# A nanobody against a Tudor domain-containing protein from Clytia hemisphaerica

Target, possibly one domain of the protein: MLKNGEHVAAIWLQDDGTYSWYLGVICDVYGDHANVSYLKQTDKVGVHWVFPEEVEVQQTSFEQIMASGFEVKYTQSGVRIRCSIEKAFAEELSN

Starting nanobody: QVQLVESGGGLVQPGRSLRLSCAASGYTIRYEPVAWYRQAPGKQRELVASIFSDGTTLYADSVKGRFTISRDNGKNTVYLQMNSLKPEDTAVYYCNVIARNYWGQGTQVTVSS

This is the structural model for those sequences.
């Protein structure tokens, strides 16, 4: 089940009418939604992400959550924490 | 109201140890990614160590092998065990709940003869 600290991929409707997915971390879980802190994508394919300088926490319906509990790798680069997910998984989410 | 309180700092001689604590109230940090940063006067804040929901830990090269980050989810607390302290470890140490960017007020560590 969804719980704090777990990674999610969540879908959002964009201004141009298309959907995009975003990597996030669950902060709080409720009956039908979670508060999710979203990372910032740093590549074109959705493999590489960082925690943004300004936190972006959004209420996210469970229906928006495409995937959860998948492996995320962390590395440290100076003062930044970098995150990555497997390329094949990122490509799958984009289809 | 969310509060992070760092404690355990002090004045110690080189080669000694200190254990810092970061206790959270008003927010559960169980399984949350948490980091320790430090900042010496006139310097940029430096990422020291981090711990993630799956237990993965990361360390700055300057502290690797000497510092250990850990947590006690039952006490809503994250720790930094600092061994073999050097004068260059002198700084204010802050804990940070990464996903929410919550910060504590800091605890001073001074390593000096």
């Amino acid at each position: 089940m969804l719980k704090n600290g777990e990674h999610v991929a969540a879908i959002w409707l964009q201004d141009d009418g298309t959907y995009s997915w975003y990597l996030g971390v669950i902060c709080d879980v409720y009956g039908d939604h979670a508060n999710v802190s979203y990372l910032k994508q740093t590549d074109k394919v959705g493999v590489h992400w960082v925690f943004p300088e300004e936190v972006e926490v959004q209420q996210t319906s469970f229906e928006q959550i495409m995937a959860s509990g998948f492996e995320v790798k962390y590395t440290q680069s100076g003062v930044r924490i970098r995150c990555s997910i497997e390329k094949a998984f990122a490509e799958e989410l984009s289809n | 109201q969310v509060q992070l309180v760092e404690s355990g700092g002090g004045l110690v001689q080189p080669g000694r140890s200190l254990r810092l604590s970061c206790a959270a109230s008003g927010y559960t940090i169980r399984y949350e990614p948490v980091a320790w940063y430090r900042q010496a006067p006139g310097k940029q804040r430096e990422l020291v160590a981090s711990i993630f929901s799956d237990g993965t830990t990361l360390y700055a090269d300057s502290v690797k092998g000497r510092f250990t980050i850990s947590r006690d989810n039952g006490k809503n607390t994250v720790y930094l065990q600092m061994n073999s302290l050097k004068p260059e470890d002198t700084a204010v140490y802050y804990c940070n709940v990464i996903a929410r960017n919550y910060w504590g007020q800091g605890t001073q560590v001074t390593v000096s003869s």

The site lay mostly on target strands. The nanobody's CDR3 loop met target Val25, Cys27, Asp28, Ser37 and Phe51, while CDR2 and the framework covered target Tyr74, Thr75, Gln76, Val79 and Ile81.

Binding was judged by scoring the interfaces of predicted structures, so both structures and outcomes were computed, not measured. Each step was compared with the baseline, the best design up to that point. Numbering is sequential along each chain, and residues belong to the nanobody unless assigned to the target.

## 1. Positions 27 and 58

Together, p.Tyr27Phe and p.Leu58Phe scored below the starting design. Tyr27 had grazed target Cys27 and Asp28, and Leu58 had rested against target Tyr74 and Thr75. The variant could not be placed reliably, leaving the cause unknown.

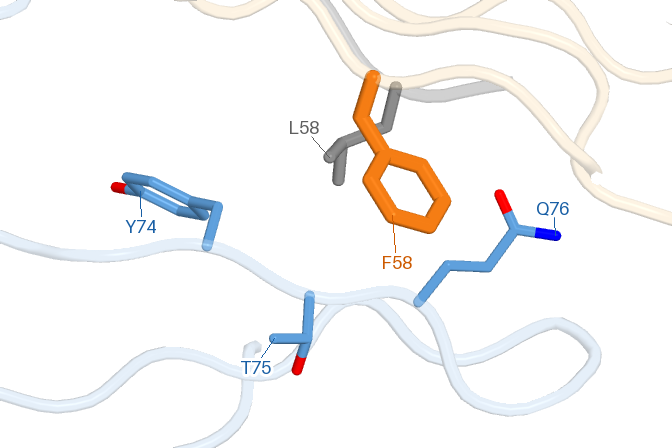
The p.Leu58Phe substitution near target Tyr74, Thr75 and Gln76, with the old side chain gray, the new one orange and target residues blue. Dashes in these pictures mark polar contacts in a single prediction; the text goes by what most predictions agree on, which may be fewer bonds.

## 2. Positions 98 and 101

With p.Ile98Val and p.Asn101Gly, the modelled interface improved, and both entered the baseline. The smaller Val98 preserved hydrophobic contact with target Phe51 and Ile81, while Gly101 only brushed target Val55, where asparagine had packed. Less bulk may have helped CDR3 settle, although neither substitution was tested alone.

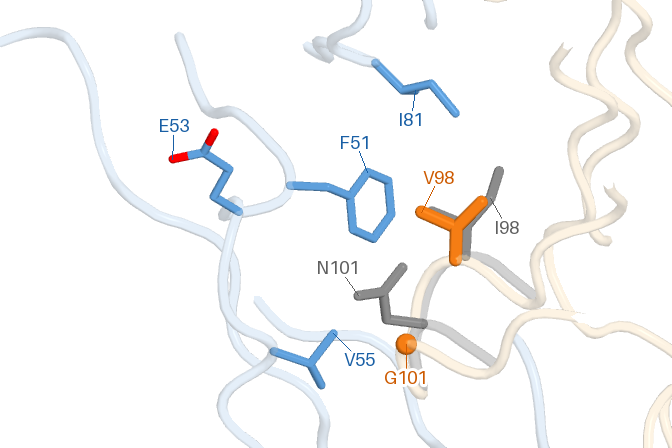
Substitutions p.Ile98Val and p.Asn101Gly with target Phe51, Val55 and Ile81.

## 3. Positions 50 and 99

The combination of p.Ser50Phe and p.Ala99Tyr scored below the baseline. Phe50 pressed against target Ile81, and Tyr99 added target Phe51 to alanine's contacts. Although Glu46 gained packing, Leu47, Phe52 and Leu58 each lost some, suggesting that the added bulk disturbed neighbouring residues.

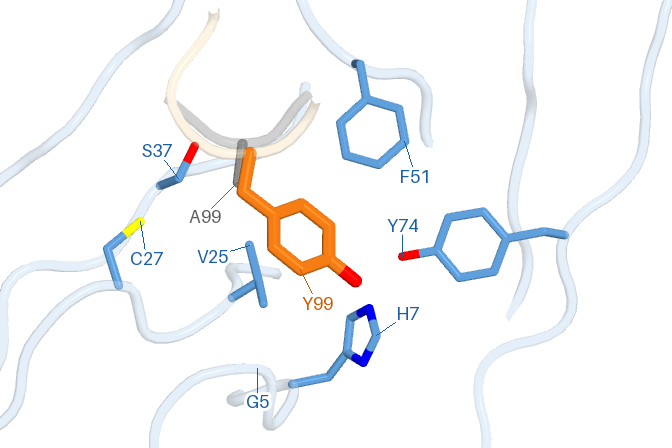
The p.Ala99Tyr substitution among target Val25, Ser37, Phe51 and Tyr74.

## 4. Positions 50 and 52

Pairing p.Ser50Phe with p.Phe52Asn left the score about level, and the baseline stood. Phe50 took up the packing on target Tyr74 and Ile81 that Phe52 had supplied, while Asn52 retained only the tyrosine contact. One ring apparently stood in for another, with mixed gains and losses elsewhere.

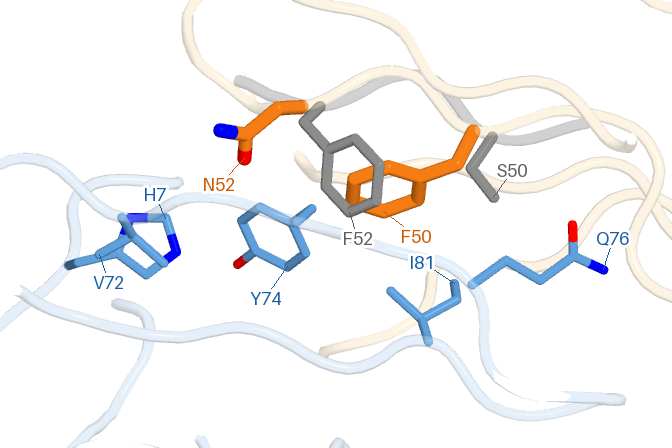
Substitutions p.Phe52Asn and p.Ser50Phe beside target Tyr74, Gln76 and Ile81.

## 5. Positions 33 and 99

After p.Pro33Phe and p.Ala99Phe, the modelled interface deteriorated. Both rings reached target Phe51, and Phe33 also met target Tyr74 and Ile81. Meanwhile Phe52 and Val98 lost target Ile81, so the new packing may have come at the expense of the old.

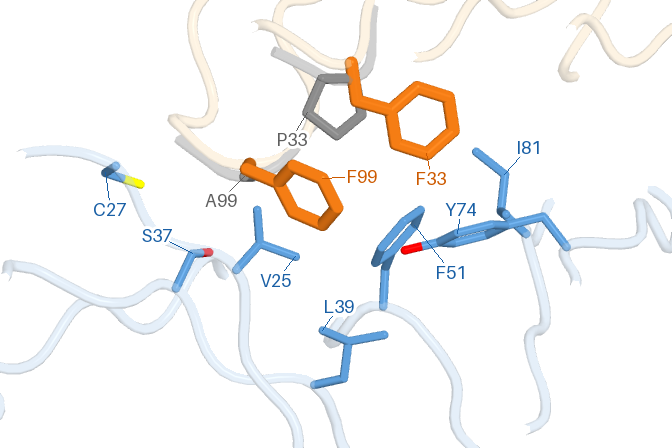
Substitutions p.Ala99Phe and p.Pro33Phe with target Val25, Phe51, Tyr74 and Ile81.

## 6. Positions 52 and 58

The variant carrying p.Phe52Leu and p.Leu58Asn scored far below the baseline. Phe52 had covered target Tyr74 and Ile81, and Leu58 had lain along target Tyr74 through Gln76. No dependable binding geometry emerged, but removing a ring and making a second contact polar plausibly left too little hydrophobic surface here.

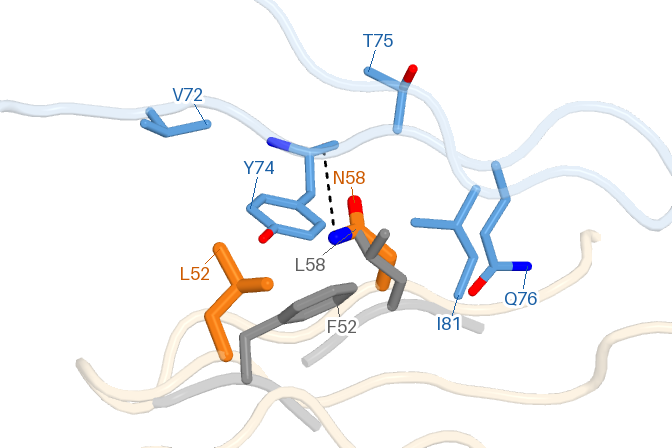
Substitutions p.Leu58Asn and p.Phe52Leu near target Tyr74, Thr75 and Ile81.

## 7. Positions 31 and 59

Introducing p.Tyr31His and p.Tyr59Trp made the modelled interface deteriorate. His31, like tyrosine, only skimmed target Asn4 and Gly5. Trp59 lacked the backbone hydrogen bond that Tyr59 had made to target Gln76, a possible cause, since a new side chain can shift the main chain.

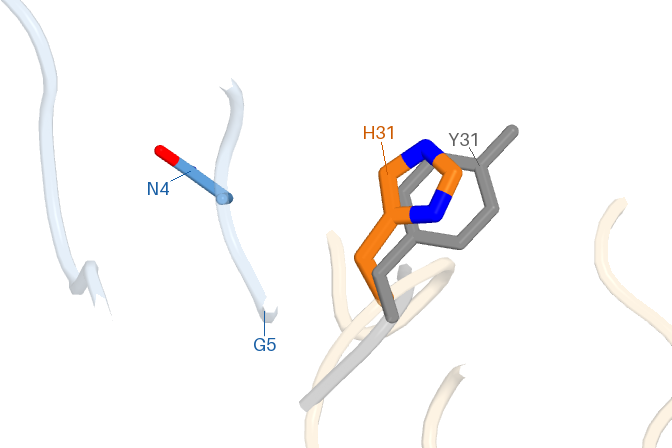
The p.Tyr31His substitution beside target Asn4 and Gly5.

## 8. Position 50

On its own, p.Ser50Phe scored below the baseline. Where serine had made only glancing contacts, the ring packed against target Tyr74 and Ile81. Phe52 lost target Ile81 and picked up target His7, while Leu47 lost target Val79. The two phenylalanines appeared to compete for one patch.

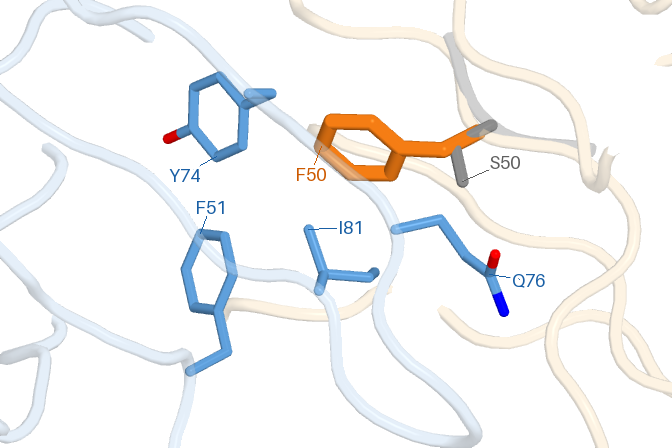
The p.Ser50Phe substitution with target Phe51, Tyr74, Gln76 and Ile81.

## 9. Positions 33, 58 and 99

The trio p.Pro33Ala, p.Leu58Ile and p.Ala99Tyr scored above the baseline and was carried forward. Tyr99 kept alanine's contact with target Val25 and its backbone hydrogen bond to target Ser37, adding packing on target Phe51 and a hydrogen bond to target Tyr74. Ala33 made no steady contact, Ile58 gave up target Tyr74, and Leu47 gained a backbone hydrogen bond to target Gln76. Tyr99 had also appeared in step 3, so its value probably depended on the surrounding residues.

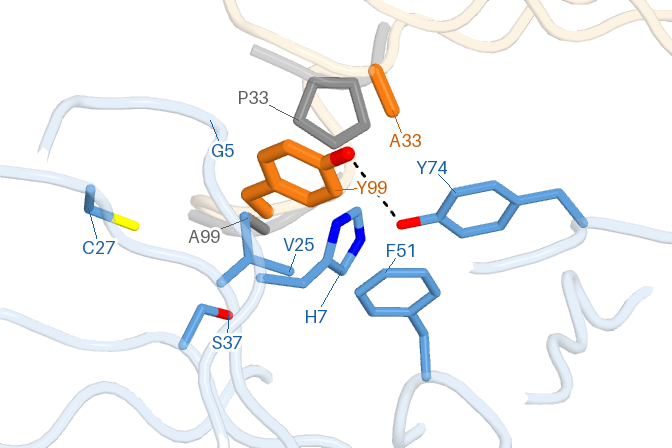
Substitutions p.Ala99Tyr and p.Pro33Ala among target Val25, Ser37, Phe51 and Tyr74.

## 10. Positions 99 and 100

With p.Tyr99Phe and p.Arg100Leu, the modelled interface deteriorated sharply. Packing survived, but Phe99 had no hydroxyl to offer target Tyr74. Leu100 lost arginine's salt bridge to target Asp28 and its hydrogen bond to the backbone of target Cys27. Leu47's hydrogen bond also vanished. Hydrophobic contact seemed unable to replace these polar links.

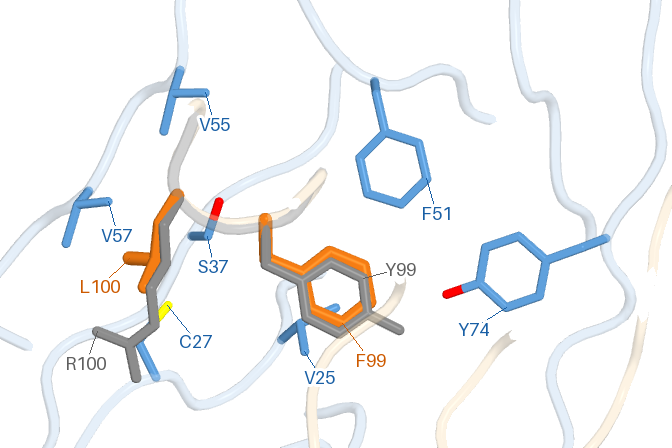
Substitutions p.Tyr99Phe and p.Arg100Leu near target Cys27, Phe51 and Tyr74.

## 11. Positions 50 and 52

Applied to the current baseline, p.Ser50Phe and p.Phe52Asn improved the modelled interface, and both were kept. Phe50 again covered target Tyr74 and Ile81, with Asn52 against the same tyrosine, while Leu47 and Val98 shed contacts. The substitutions from step 9 presumably made the difference from step 4, though the contacts did not reveal how.

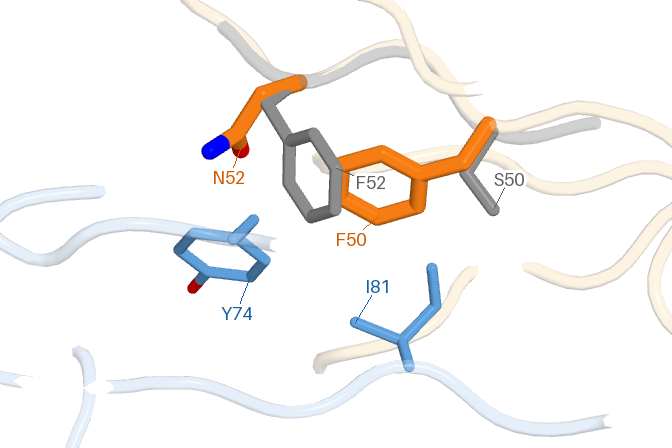
Substitutions p.Ser50Phe and p.Phe52Asn against target Tyr74 and Ile81.

## 12. Positions 52, 58 and 100

Combined, p.Asn52Phe, p.Ile58Val and p.Arg100Thr scored far below the baseline. The variant's placement was uncertain, so any explanation was tentative. It restored the potentially competing rings at 50 and 52, shortened a side chain that had met target Tyr74 and Thr75, and removed the charge paired with target Asp28.

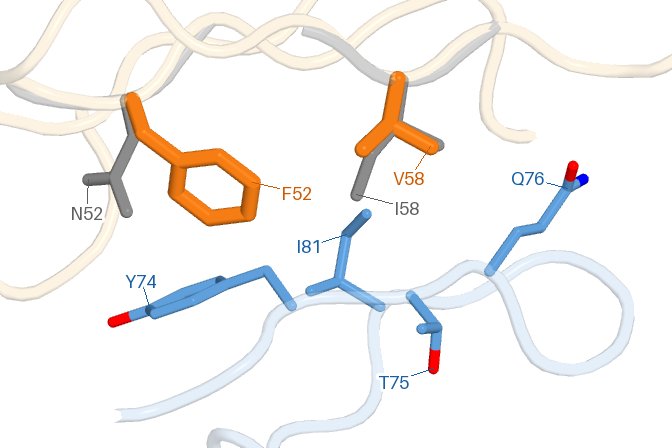
Substitutions p.Ile58Val and p.Asn52Phe, laid onto the earlier design's pose, with target Tyr74, Thr75 and Ile81.

## 13. Positions 31, 58 and 100

Following p.Tyr31Gln, p.Ile58Leu and p.Arg100Asn, the modelled interface deteriorated greatly. Gln31 lost tyrosine's packing on target Asn4, and Leu58 traded target Tyr74 for target Gln76. Asn100 still touched target Cys27 but made neither of arginine's polar links, a loss shared with step 10 and a likely contributor.

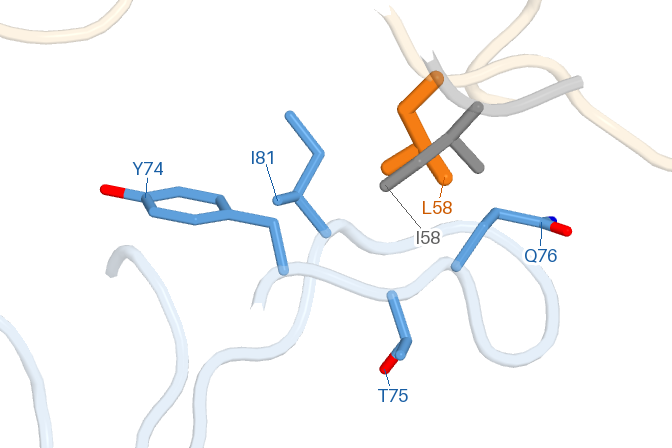
The p.Ile58Leu substitution alongside target Tyr74, Thr75 and Gln76.

## 14. Positions 31 and 59

The pair p.Tyr31Asn and p.Tyr59Ser scored below the baseline. Position 59 stayed at the fringe of target Gln76, whereas Asn31 no longer reached target Asn4. That lost packing may have outweighed the return of Tyr99's hydrogen bond to target Tyr74, which the baseline by then lacked.

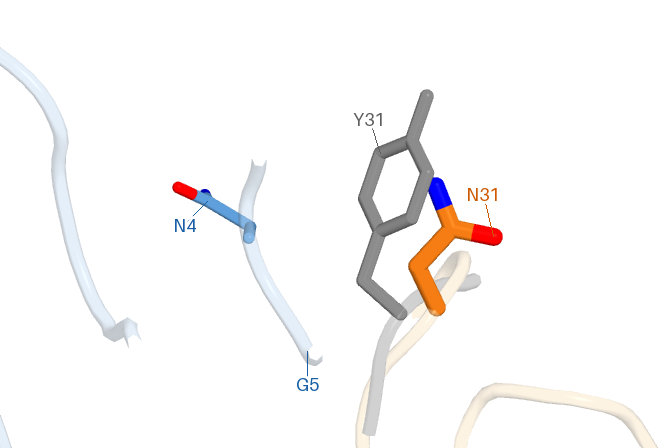
The p.Tyr31Asn substitution near target Asn4 and Gly5.

## 15. Positions 31 and 59

With p.Tyr31Trp and p.Tyr59Arg, the score was essentially unchanged, and neither was adopted. Trp31 maintained packing on target Asn4, and Arg59 remained marginal to target Gln76. Set beside step 14, this suggested that a large aromatic face at 31 mattered more than the side chain at 59.

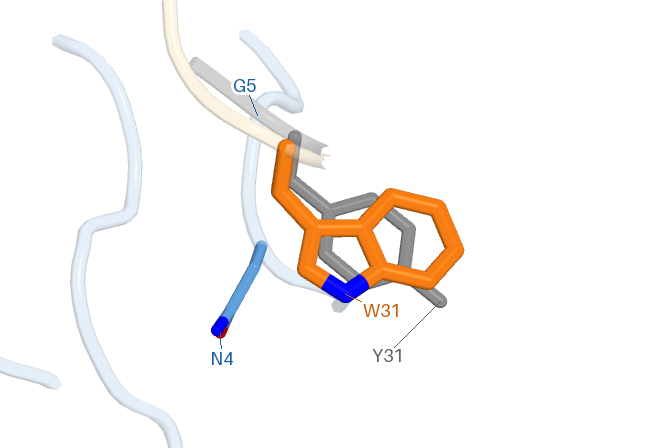
The p.Tyr31Trp substitution with target Asn4 and Gly5.

## 16. Position 101

The single substitution p.Gly101Glu scored far below the baseline. Glu101 packed against target Val55 and Tyr99 regained its hydrogen bond to target Tyr74, so the contacts did not explain the fall. Repulsion from nearby target Glu53, or the loss of glycine's backbone freedom, may have been responsible.

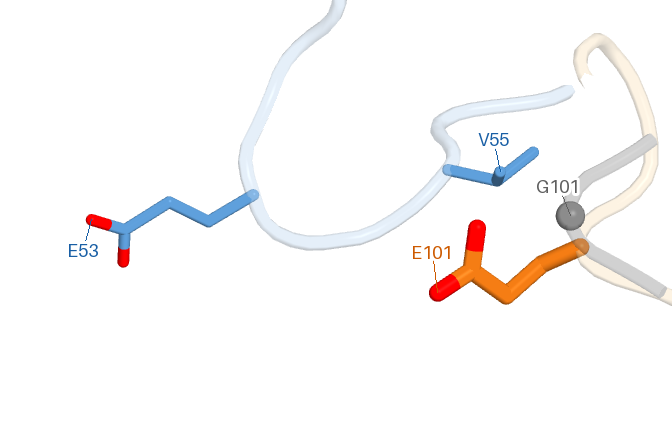
The p.Gly101Glu substitution beside target Glu53 and Val55.

## 17. Position 98

With p.Val98Leu, the modelled interface improved, and leucine was retained. Both side chains lay against target Phe51, and no new partner appeared. Leucine, longer and branched farther from the backbone, perhaps fitted that ring more closely.

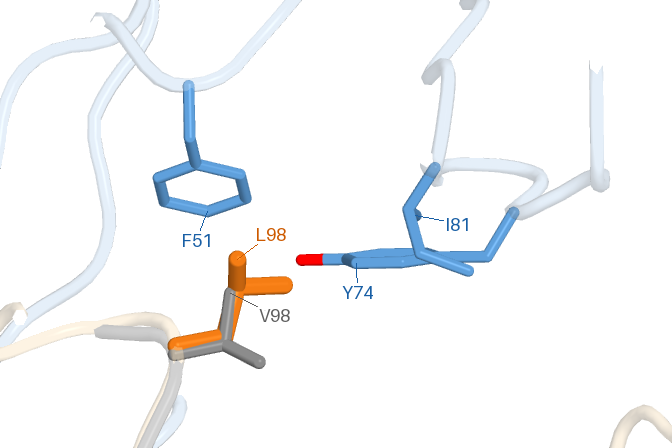
The p.Val98Leu substitution near target Phe51, Tyr74 and Ile81.

## The resulting design

The best design came from step 17 and scored far above the start, with a confidently predicted interface. It carried p.Pro33Ala, p.Ser50Phe, p.Phe52Asn, p.Leu58Ile, p.Ile98Leu, p.Ala99Tyr and p.Asn101Gly.

Final nanobody: QVQLVESGGGLVQPGRSLRLSCAASGYTIRYEAVAWYRQAPGKQRELVAFINSDGTTIYADSVKGRFTISRDNGKNTVYLQMNSLKPEDTAVYYCNVLYRGYWGQGTQVTVSS

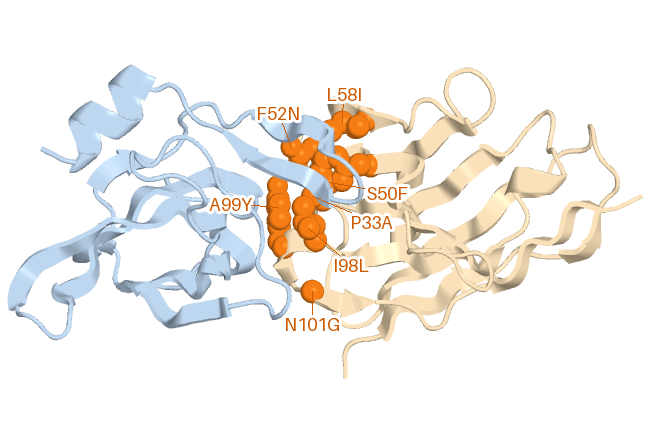
The final complex, with the target pale blue, the nanobody pale orange and side chains that differ from the start as orange spheres.

## What the target wanted from a binder

In CDR3, the predictions favored leucine at 98 against target Phe51, and tyrosine at 99 across target Val25 and Phe51, with its backbone bonded to target Ser37. They also favored arginine at 100, engaging target Cys27 and Asp28, followed by glycine at 101.

In CDR2, they favored a single aromatic ring over target Tyr74 and Ile81, best supplied by Phe50 beside Asn52 once Ala33, Ile58 and Tyr99 were present. Aliphatic side chains at 47 and 58 completed that surface, and a large aromatic residue at 31 appeared to suit target Asn4.

The predictions disfavored phenylalanine at both 50 and 52, the phenylalanine pair at 33 and 99, Leu52 combined with Asn58, and glutamate at 101. Every variant lacking Arg100 scored far lower, though each carried other substitutions too. Added contacts alone were a poor guide to predicted binding, particularly when they displaced existing ones.